Reshaping a helical minibinder against a UPF0122 protein

A lone phenylalanine is the only aromatic residue in a leucine-rich, mostly helical site on the Bacillota UPF0122 protein GX044_04745. The starting binder lays two helices across that site. All structures and outcomes here are computed, and none is measured in a laboratory.

Target sequence: MLDQLNRVNLLYDIYGPLLTGRQQEVLRLYFSDNLSLGEIAAEYGISRQAVHDLIRRAVAAMEALESKLGLYSRFQYQQERLMEADQILSRPVLQEEDLARLRQLVRELRLKNEQ

Starting binder: MSPGGRERARRRKRRLEELFAQEMRDIQESAERIAKAGLEGAIRLQREAARRQNRTLDKVEEVLA

Structure prediction before any mutation:
């Protein structure tokens, strides 16, 4: 579950603007503001089960967008490779294996762009 | 390594640092534009970002050659 919580927050950063205002609000209340299902239920005047269903549907909407667009997956793939390149380039002197790794990172990024 | 060799290595390293730092900024800026776009706009902006990244990768490959 920590990975699931982090995934929802990252999906929200990308897909949040494509969600309805109600979906945005319920996700913000639950995942960002840490309100309980009961607290949200009281705020909306509905049952806890209905709040749980709202959250589940909002998360499913972001996952459906990700299955079609892959923007989160692509961003993470790029970030991992660019962070490794940055780490290599922080070394005072680059050895041949450092340059070879940078070349490989470039190939991986280019290949992803062809998908 | 000779003094000339060390200077060339430092210039290469600085150029690579510049290119990767710019690419990190460009990815973040692209993500922000995509997040503000509607669905069709997000698809178009992602394609534009990939083409721009490929141009930067061409420059990195030239430096690494």
């Amino acid at each position: 579950m920590l990975d699931q919580l982090n995934r929802v927050n990252l999906l929200y950063d990308i897909y949040g603007p494509l969600l309805t205002g109600r979906q945005q609000e319920v996700l913000r209340l639950y995942f960002s503001d840490n309100l309980s299902l009961g607290e949200i239920a009281a705020e909306y005047g509905i049952s806890r089960q209905a709040v749980h269903d709202l959250i589940r549907r909002a998360v499913a909407a972001m996952e459906a967008l990700e299955s079609k667009l892959g923007l989160y997956s692509r961003f993470q793939y790029q970030q991992e490779r660019l962070m490794e390149a940055d780490q290599i380039l922080s070394r005072p002197v680059l050895q041949e294996e450092d340059l070879a790794r940078l070349r490989q990172l470039v190939r991986e990024l280019r290949l992803k762009n062809e998908q | 390594m000779s003094p000339g060799g060390r200077e060339r290595a430092r210039r290469r390293k600085r150029r690579l640092e510049e290119l990767f730092a710019q690419e990190m900024r460009d990815i973040q800026e692209s993500a922000e534009r995509i997040a503000k776009a509607g669905l069709e706009g997000a698809i178009r902006l992602q394609r534009e970002a990939a083409r721009r990244q490929n141009r930067t990768l061409d420059k990195v490959e030239e430096v690494l050659a």

Each step makes one or more swaps in the template, the best binder so far, and is compared with it.

Step 1, K13E/M24Y/A37F/L57Q, is predicted to diminish binding sharply, leaving no reliable pose. In the template, Lys13 on the first helix hydrogen-bonds to the target backbone at Leu89 and Arg91, which glutamate cannot do as a donor. Leu57 on the second helix lies against target Val106, Leu109 and Arg110, where glutamine offers less nonpolar surface. Either loss could matter, as could the added bulk at binder positions 24 and 37.

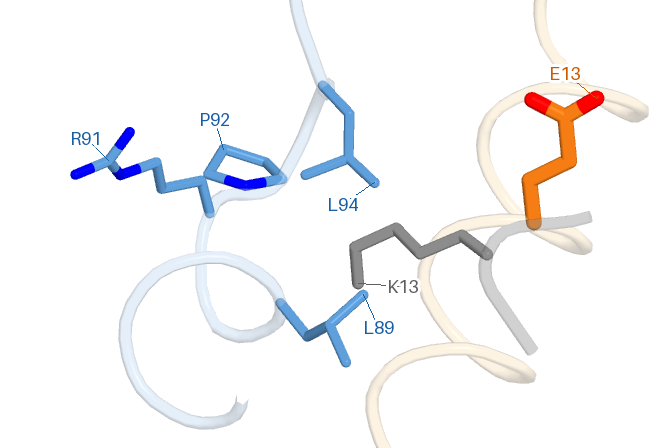
K13E, laid onto the earlier pose, near target Leu89, Arg91, Pro92 and Leu94, with the old side chain gray, the new one orange and target residues blue. Only one of the repeated predictions is pictured each time, with dashes for its possible hydrogen bonds; the text counts only contacts that most of the models share.

With K13Y/Q53Y/L57E/D58Y in step 2, predicted affinity falls steeply and the placement becomes uncertain. Tyrosines replace Lys13, Gln53, which bonds to target Gln78 and Asn113, and Asp58, which forms a salt bridge with target Arg110. Glutamate also brings charge to the nonpolar contact at binder position 57. No single cause can be separated out.

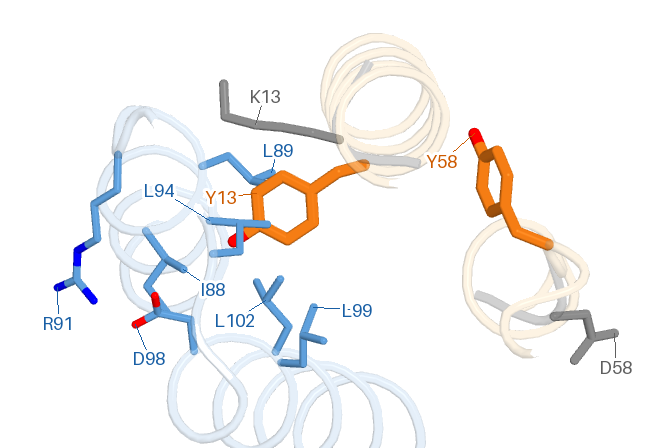
K13Y/D58Y, laid onto the earlier pose, with target residues including Leu89, Arg91 and Leu94.

Step 3 tries R12Q/E23Q/R51E, and predicted affinity rises. Binder Gln12 only grazes target Leu99, which the arginine rested on, and Gln23 keeps the contact with target Leu82. Position 51 has no steady partner before or after, and binder Gln53 loses its bond to target Asn113. The contacts do not explain the gain. All three swaps enter the template.

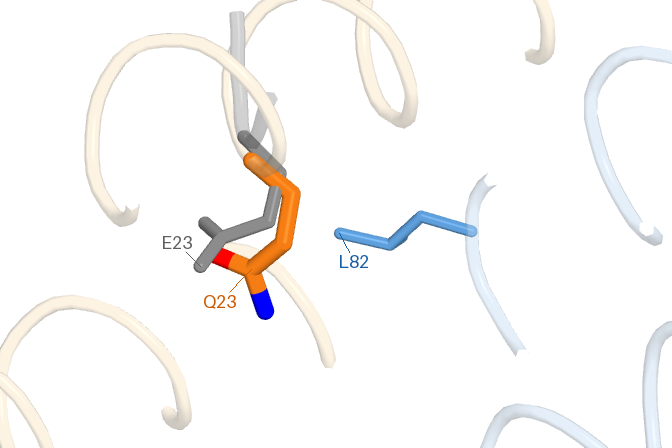
E23Q beside target Leu82.

L16E/E17F, in step 4, is predicted to diminish binding greatly, and no dependable complex emerges. Both original side chains touch target Leu89 from the first helix. Putting a charge in place of Leu16 against that leucine is a plausible cost, though the new ring next door may contribute.

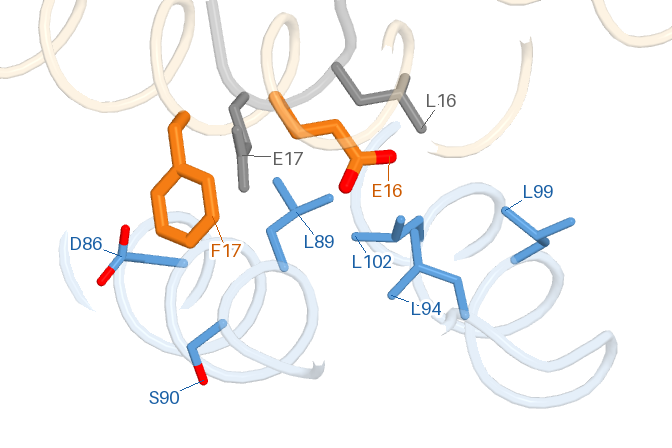
L16E/E17F, laid onto the earlier pose, near target Asp86, Leu89 and Leu94.

Step 5 brings M24F/N54H/L57K and a large fall in predicted affinity, with the pose unresolved. The template's Met24 touches target Leu82, and its Asn54 bonds to target Asn113. Binder Leu57 has now given way to neutral polar, acidic and basic residues with the same result. This suggests that it needs to be hydrophobic, although other swaps accompany it every time.

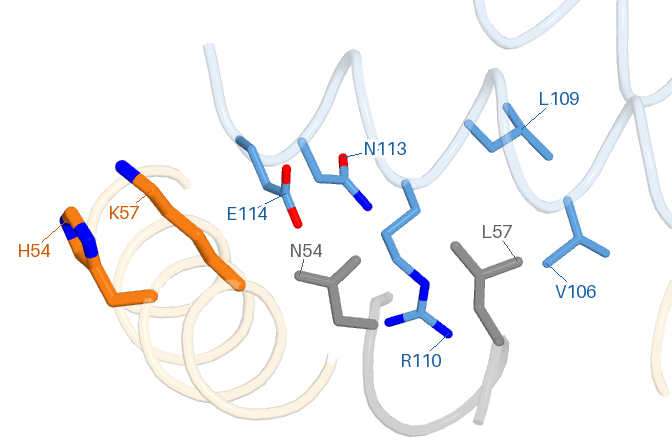
L57K/N54H, laid onto the earlier pose, near target Val106, Leu109, Arg110 and Asn113.

In step 6, L16V/E17Y/M24F/N54Y is predicted to diminish binding severely. The model cannot place the binder with confidence. Valine shortens the reach toward target Leu89, while three rings replace slimmer side chains facing target Leu89, Leu82 and Asn113. Crowding is possible, but unproven.

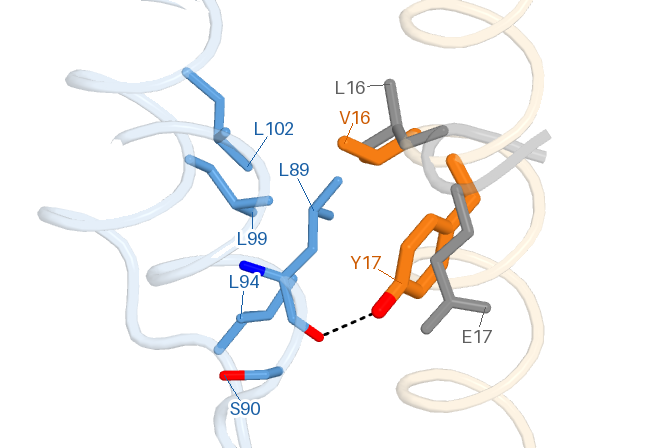
L16V/E17Y near target Leu89, Leu94 and Leu99.

Predicted affinity falls far with F20Q/L64W in step 7, which yields no trustworthy pose. Binder Phe20 spans target Leu82, Ala85, Leu89, Leu102 and Val106, a nonpolar patch that glutamine would cover poorly. Binder Leu64, near the chain's end, fits against target Leu102 and Arg103, where tryptophan may be too large.

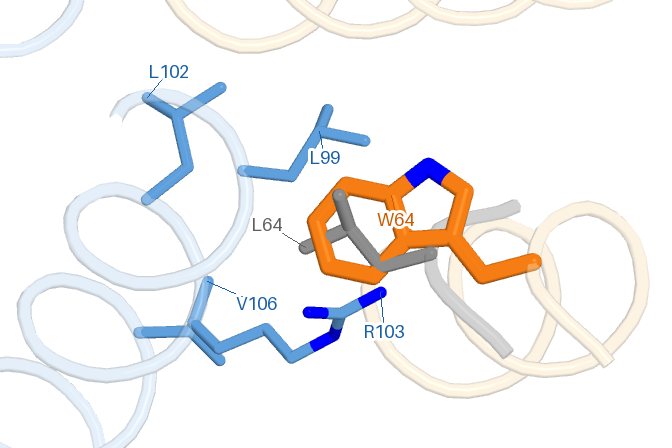
L64W, laid onto the earlier pose, beside target Leu99, Leu102, Arg103 and Val106.

Step 8 makes the single swap G38R, which is predicted to diminish binding sharply. Gly38 lies in the loop between the binder's helices and merely brushes target Leu18, yet with arginine there is no convincing complex. Perhaps the turn needs glycine's backbone freedom, or there is no room for a long side chain.

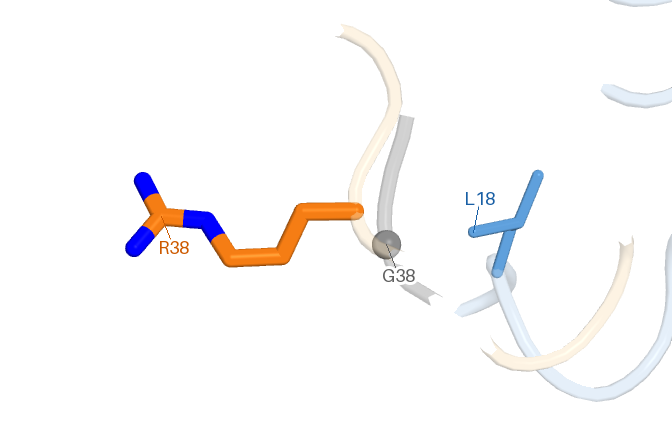
G38R beside target Leu18.

For K13F/I27H/A50S in step 9, predicted affinity falls. The binder shifts, and Phe13 settles on target Ala85, Leu89 and Leu102 instead of bonding to the backbone. Binder Arg6 takes over those bonds, while Leu16 and Glu17 leave target Leu89. His27 meets target Leu71 rather than Phe75, Gln78 and Leu82, and Ser50 adds a bond to target Asn113. The new contacts apparently do not repay the displacement.

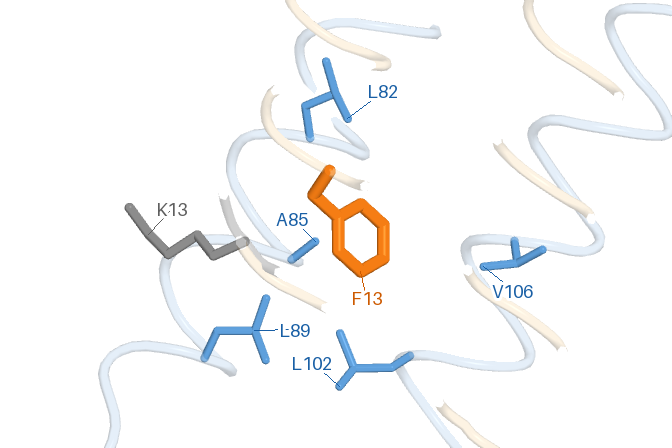
K13F, with the old binder laid onto the new pose, near target Ala85, Leu89 and Leu102.

E61L alone, in step 10, is predicted to boost binding. This second-helix position keeps its contact with target Val106 and gives up a salt bridge to target Arg110. Leucine probably suits the valine better, and binder Asp58 remains available to pair with the arginine. Elsewhere, binder Gln53 regains its bond to target Asn113, Asn54 meets target Arg110, and Ala31 leaves target Phe75. Leu61 joins the template.

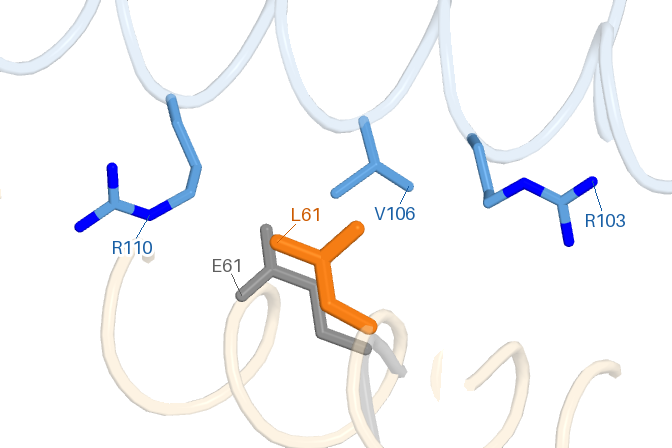
E61L among target Arg103, Val106 and Arg110.

Step 11 tests L16I/N54D/L64Y, and predicted affinity falls heavily, with no settled pose. Isoleucine changes the shape facing target Leu89, and aspartate removes the donor group facing target Asn113. Tyrosine is a second large aromatic in place of binder Leu64, which here touches target Leu99, Leu102 and Arg103. Any of these could be responsible.

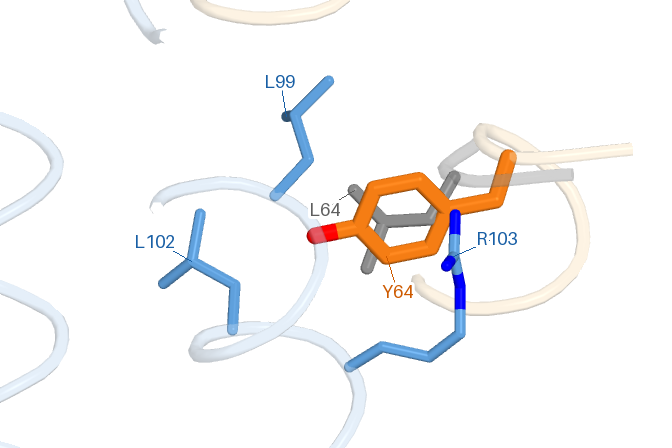
L64Y beside target Leu99, Leu102 and Arg103.

K13V/E17I/Q53A/L61E, step 12, is predicted to diminish binding. Binder Val13 touches target Leu89 but makes no backbone bonds, Ile17 has only glancing contacts, and Ala53 cannot bond to target Gln78 or Asn113. Glu61 restores the bridge to target Arg110. The pose shifts, drawing binder Leu16 and Phe20 off target Leu89. Since the shift in step 9 also accompanies the loss of Lys13, that lysine may hold the first helix in register.

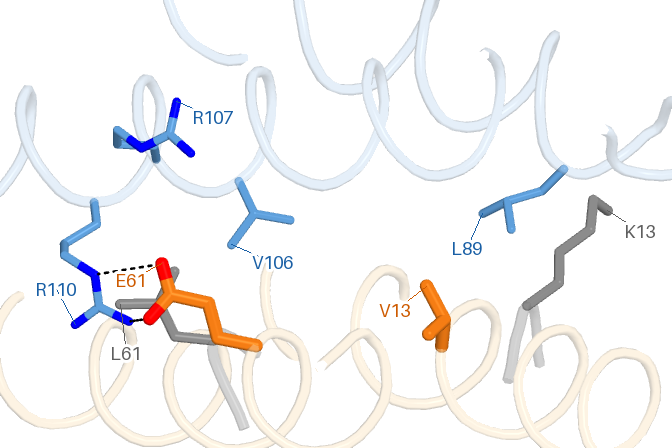
K13V/L61E, with the old binder laid onto the new pose, near target Leu89, Val106 and Arg110.

Step 13 introduces L39R/A42K, and predicted affinity rises substantially. Both sit early in the second helix. Where alanine had no steady contact, binder Lys42 bonds to the backbone of target Ile14 and lays its nonpolar stem along target Leu18 and Leu71. Arg39 trades target Leu69 for Leu18 and approaches the like-charged target Lys68. The lysine looks the likelier source of the gain, but is not tested alone. Both are carried forward.

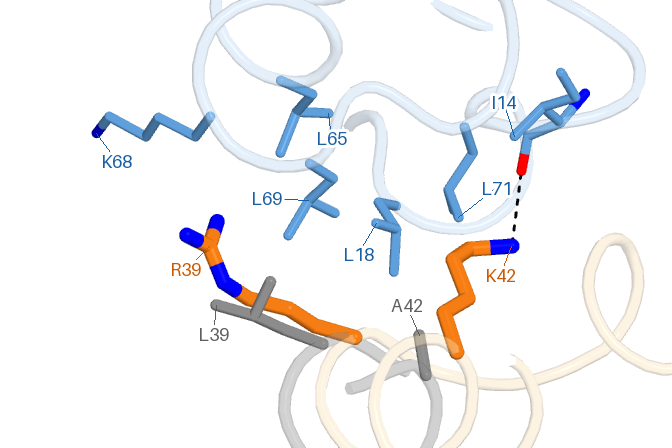
L39R/A42K near target Ile14, Leu18, Lys68, Leu69 and Leu71.

In step 14, Q23E/I27N/A35S/R39L is predicted to boost binding. Binder Asn27 gives up isoleucine's contact with target Phe75, keeps Leu82, and bonds to target Gln78 and Gln79, amide to amide. The restored Leu39 touches target Leu18 and Leu69 without the charge repulsion. Glu23 still meets target Leu82, Ser35 stays marginal, and binder Met24 gains target Asp86. The credit cannot be divided, but Arg39 is evidently dispensable. This becomes the template.

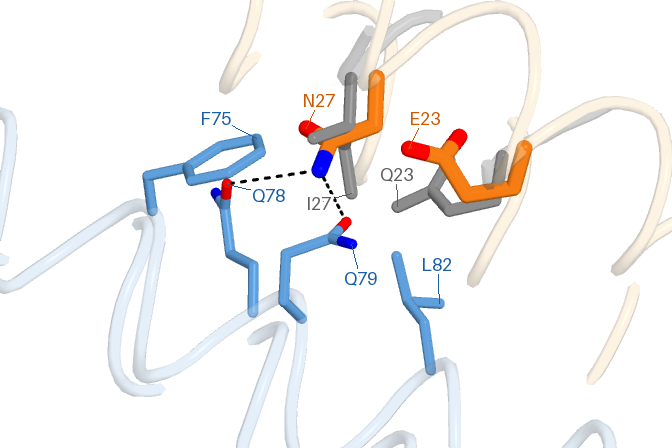
I27N/Q23E near target Phe75, Gln78, Gln79 and Leu82.

Predicted affinity holds about level with N27V/N54Q/L61E in step 15, so the template stays. Binder Val27 exchanges its hydrogen bonds for contact with target Phe75, Gln54 only skims target Asn113, and Glu61 bridges to target Arg110 again. Effects may cancel, but neither asparagine nor Leu61 appears indispensable here.

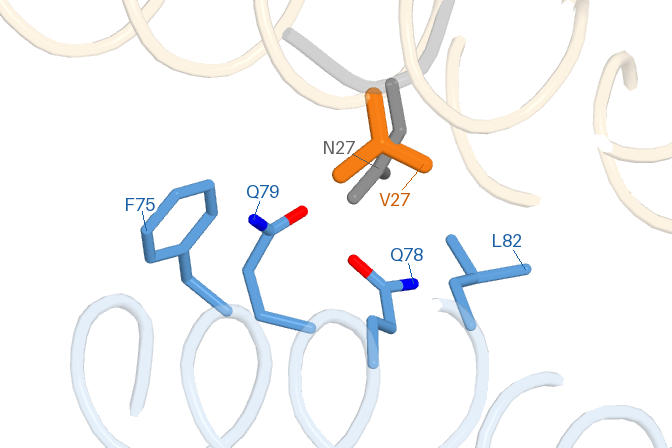
N27V beside target Phe75, Gln78, Gln79 and Leu82.

Step 16, M24H/A50G/L64M, leaves predicted binding essentially unchanged and is not kept. Binder His24 touches target Leu82 and bonds to Asp86, while Gly50 nearly loses target Asn113. Met64 lets go of target Leu99 but retains Leu102 and Arg103, including the backbone hydrogen bond. A flexible chain seems to fit this spot better than large rings.

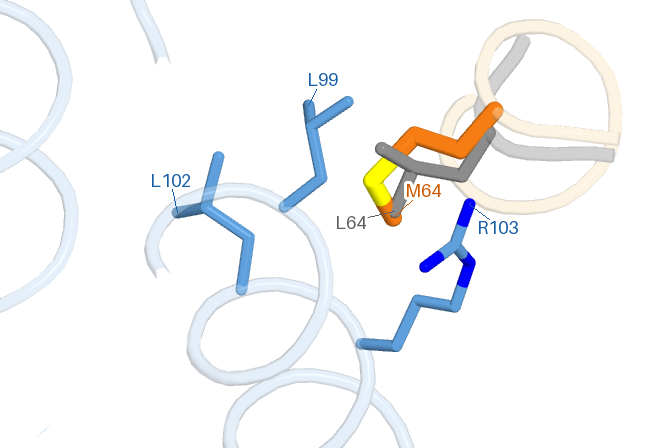
L64M beside target Leu99, Leu102 and Arg103.

K42F, the only swap of step 17, is predicted to diminish binding drastically, and the pose is no longer credible. Phenylalanine cannot bond to the backbone of target Ile14. Earlier templates manage with alanine here, so the missing bond is probably only part of the cause, and a rigid ring may not fit between target Leu18 and Leu71.

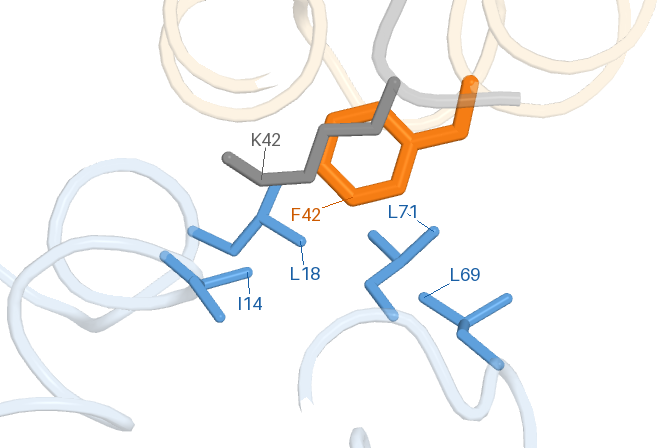
K42F among target Ile14, Leu18, Leu69 and Leu71.

With L16M/G38V/N54W in step 18, predicted affinity falls steeply and the placement is unreliable. Valine replaces the loop glycine near target Leu18, consistent with the sensitivity seen in step 8. Methionine facing target Leu89 and bulky tryptophan facing target Asn113 may add to the cost.

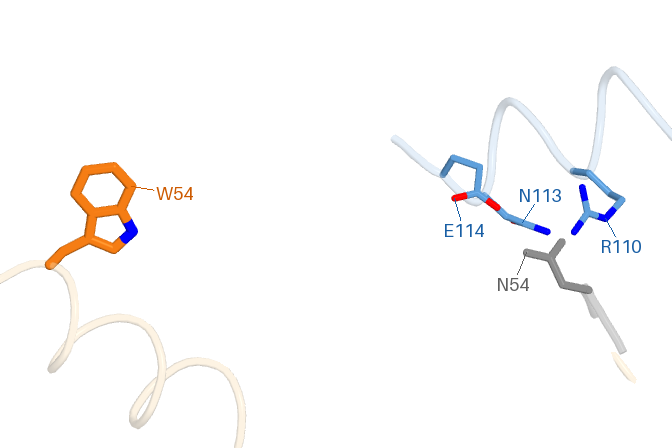
N54W, laid onto the earlier pose, near target Arg110, Asn113 and Glu114.

Step 19 combines N27F/E32A/S35A/Q53M with little change in predicted affinity, and the template stands. Binder Phe27 covers target Phe75, Gln78, Gln79 and Leu82, while Met53 exchanges its hydrogen bonds for contact with target Leu109. Positions 32 and 35 remain peripheral, and a few other first-helix contacts lapse. Nonpolar contact apparently can stand in for hydrogen bonding in this region.

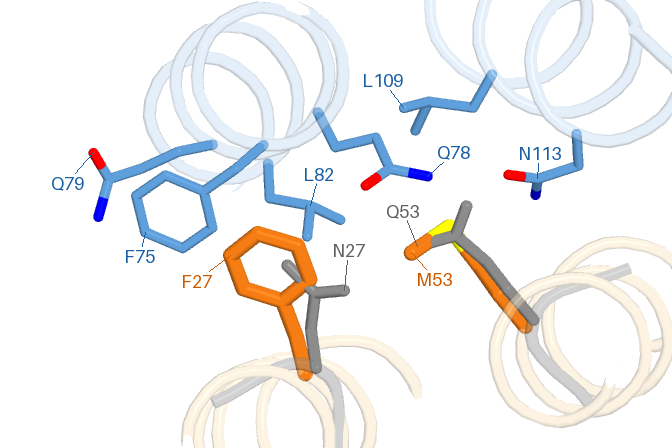
N27F/Q53M near target Phe75, Gln78, Leu82, Leu109 and Asn113.

The best design is the template from step 14, which differs from the start by R12Q/I27N/A35S/A42K/R51E/E61L. Its modelled interface is confident, and its predicted affinity is far higher than the starting binder's.

Final binder: MSPGGRERARRQKRRLEELFAQEMRDNQESAERISKAGLEGKIRLQREAAERQNRTLDKVLEVLA

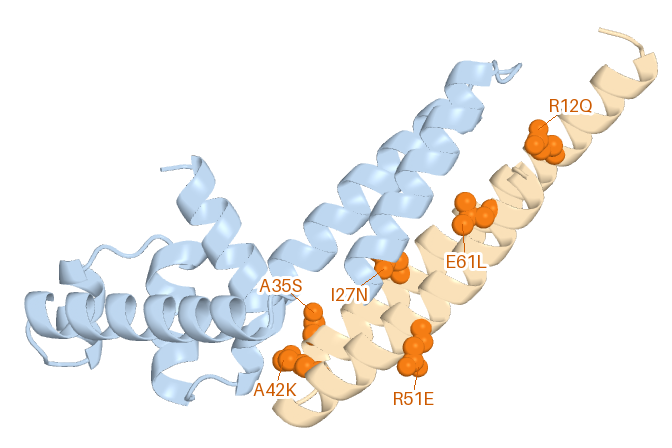
The whole final complex, target pale blue and binder pale orange, with side chains that differ from the start as orange spheres.

The predictions favor a hydrophobic strip with a lysine at each end. Binder Lys13 bonds to the target backbone at Leu89 and Arg91, and Lys42 does so at Ile14. Between them, Leu16 and Phe20 cover the patch around target Leu89, while Leu57, Val60, Leu61 and Leu64 follow the target helix from Leu99 to Arg110. Binder Asp58 pairs with that arginine, and Leu39 meets target Leu18 and Leu69. The middle is more permissive: position 27 accepts asparagine, valine, isoleucine or phenylalanine, position 53 glutamine or methionine, and position 54 either amide.

The clearest things to avoid, each tested alone, are arginine in place of the loop's Gly38 and phenylalanine at binder position 42. On the weaker evidence of combined swaps, the predictions also disfavor replacing Lys13, Leu16 or Phe20, polar residues at 57, phenylalanine or tyrosine at 24, and large aromatics at 54 or 64.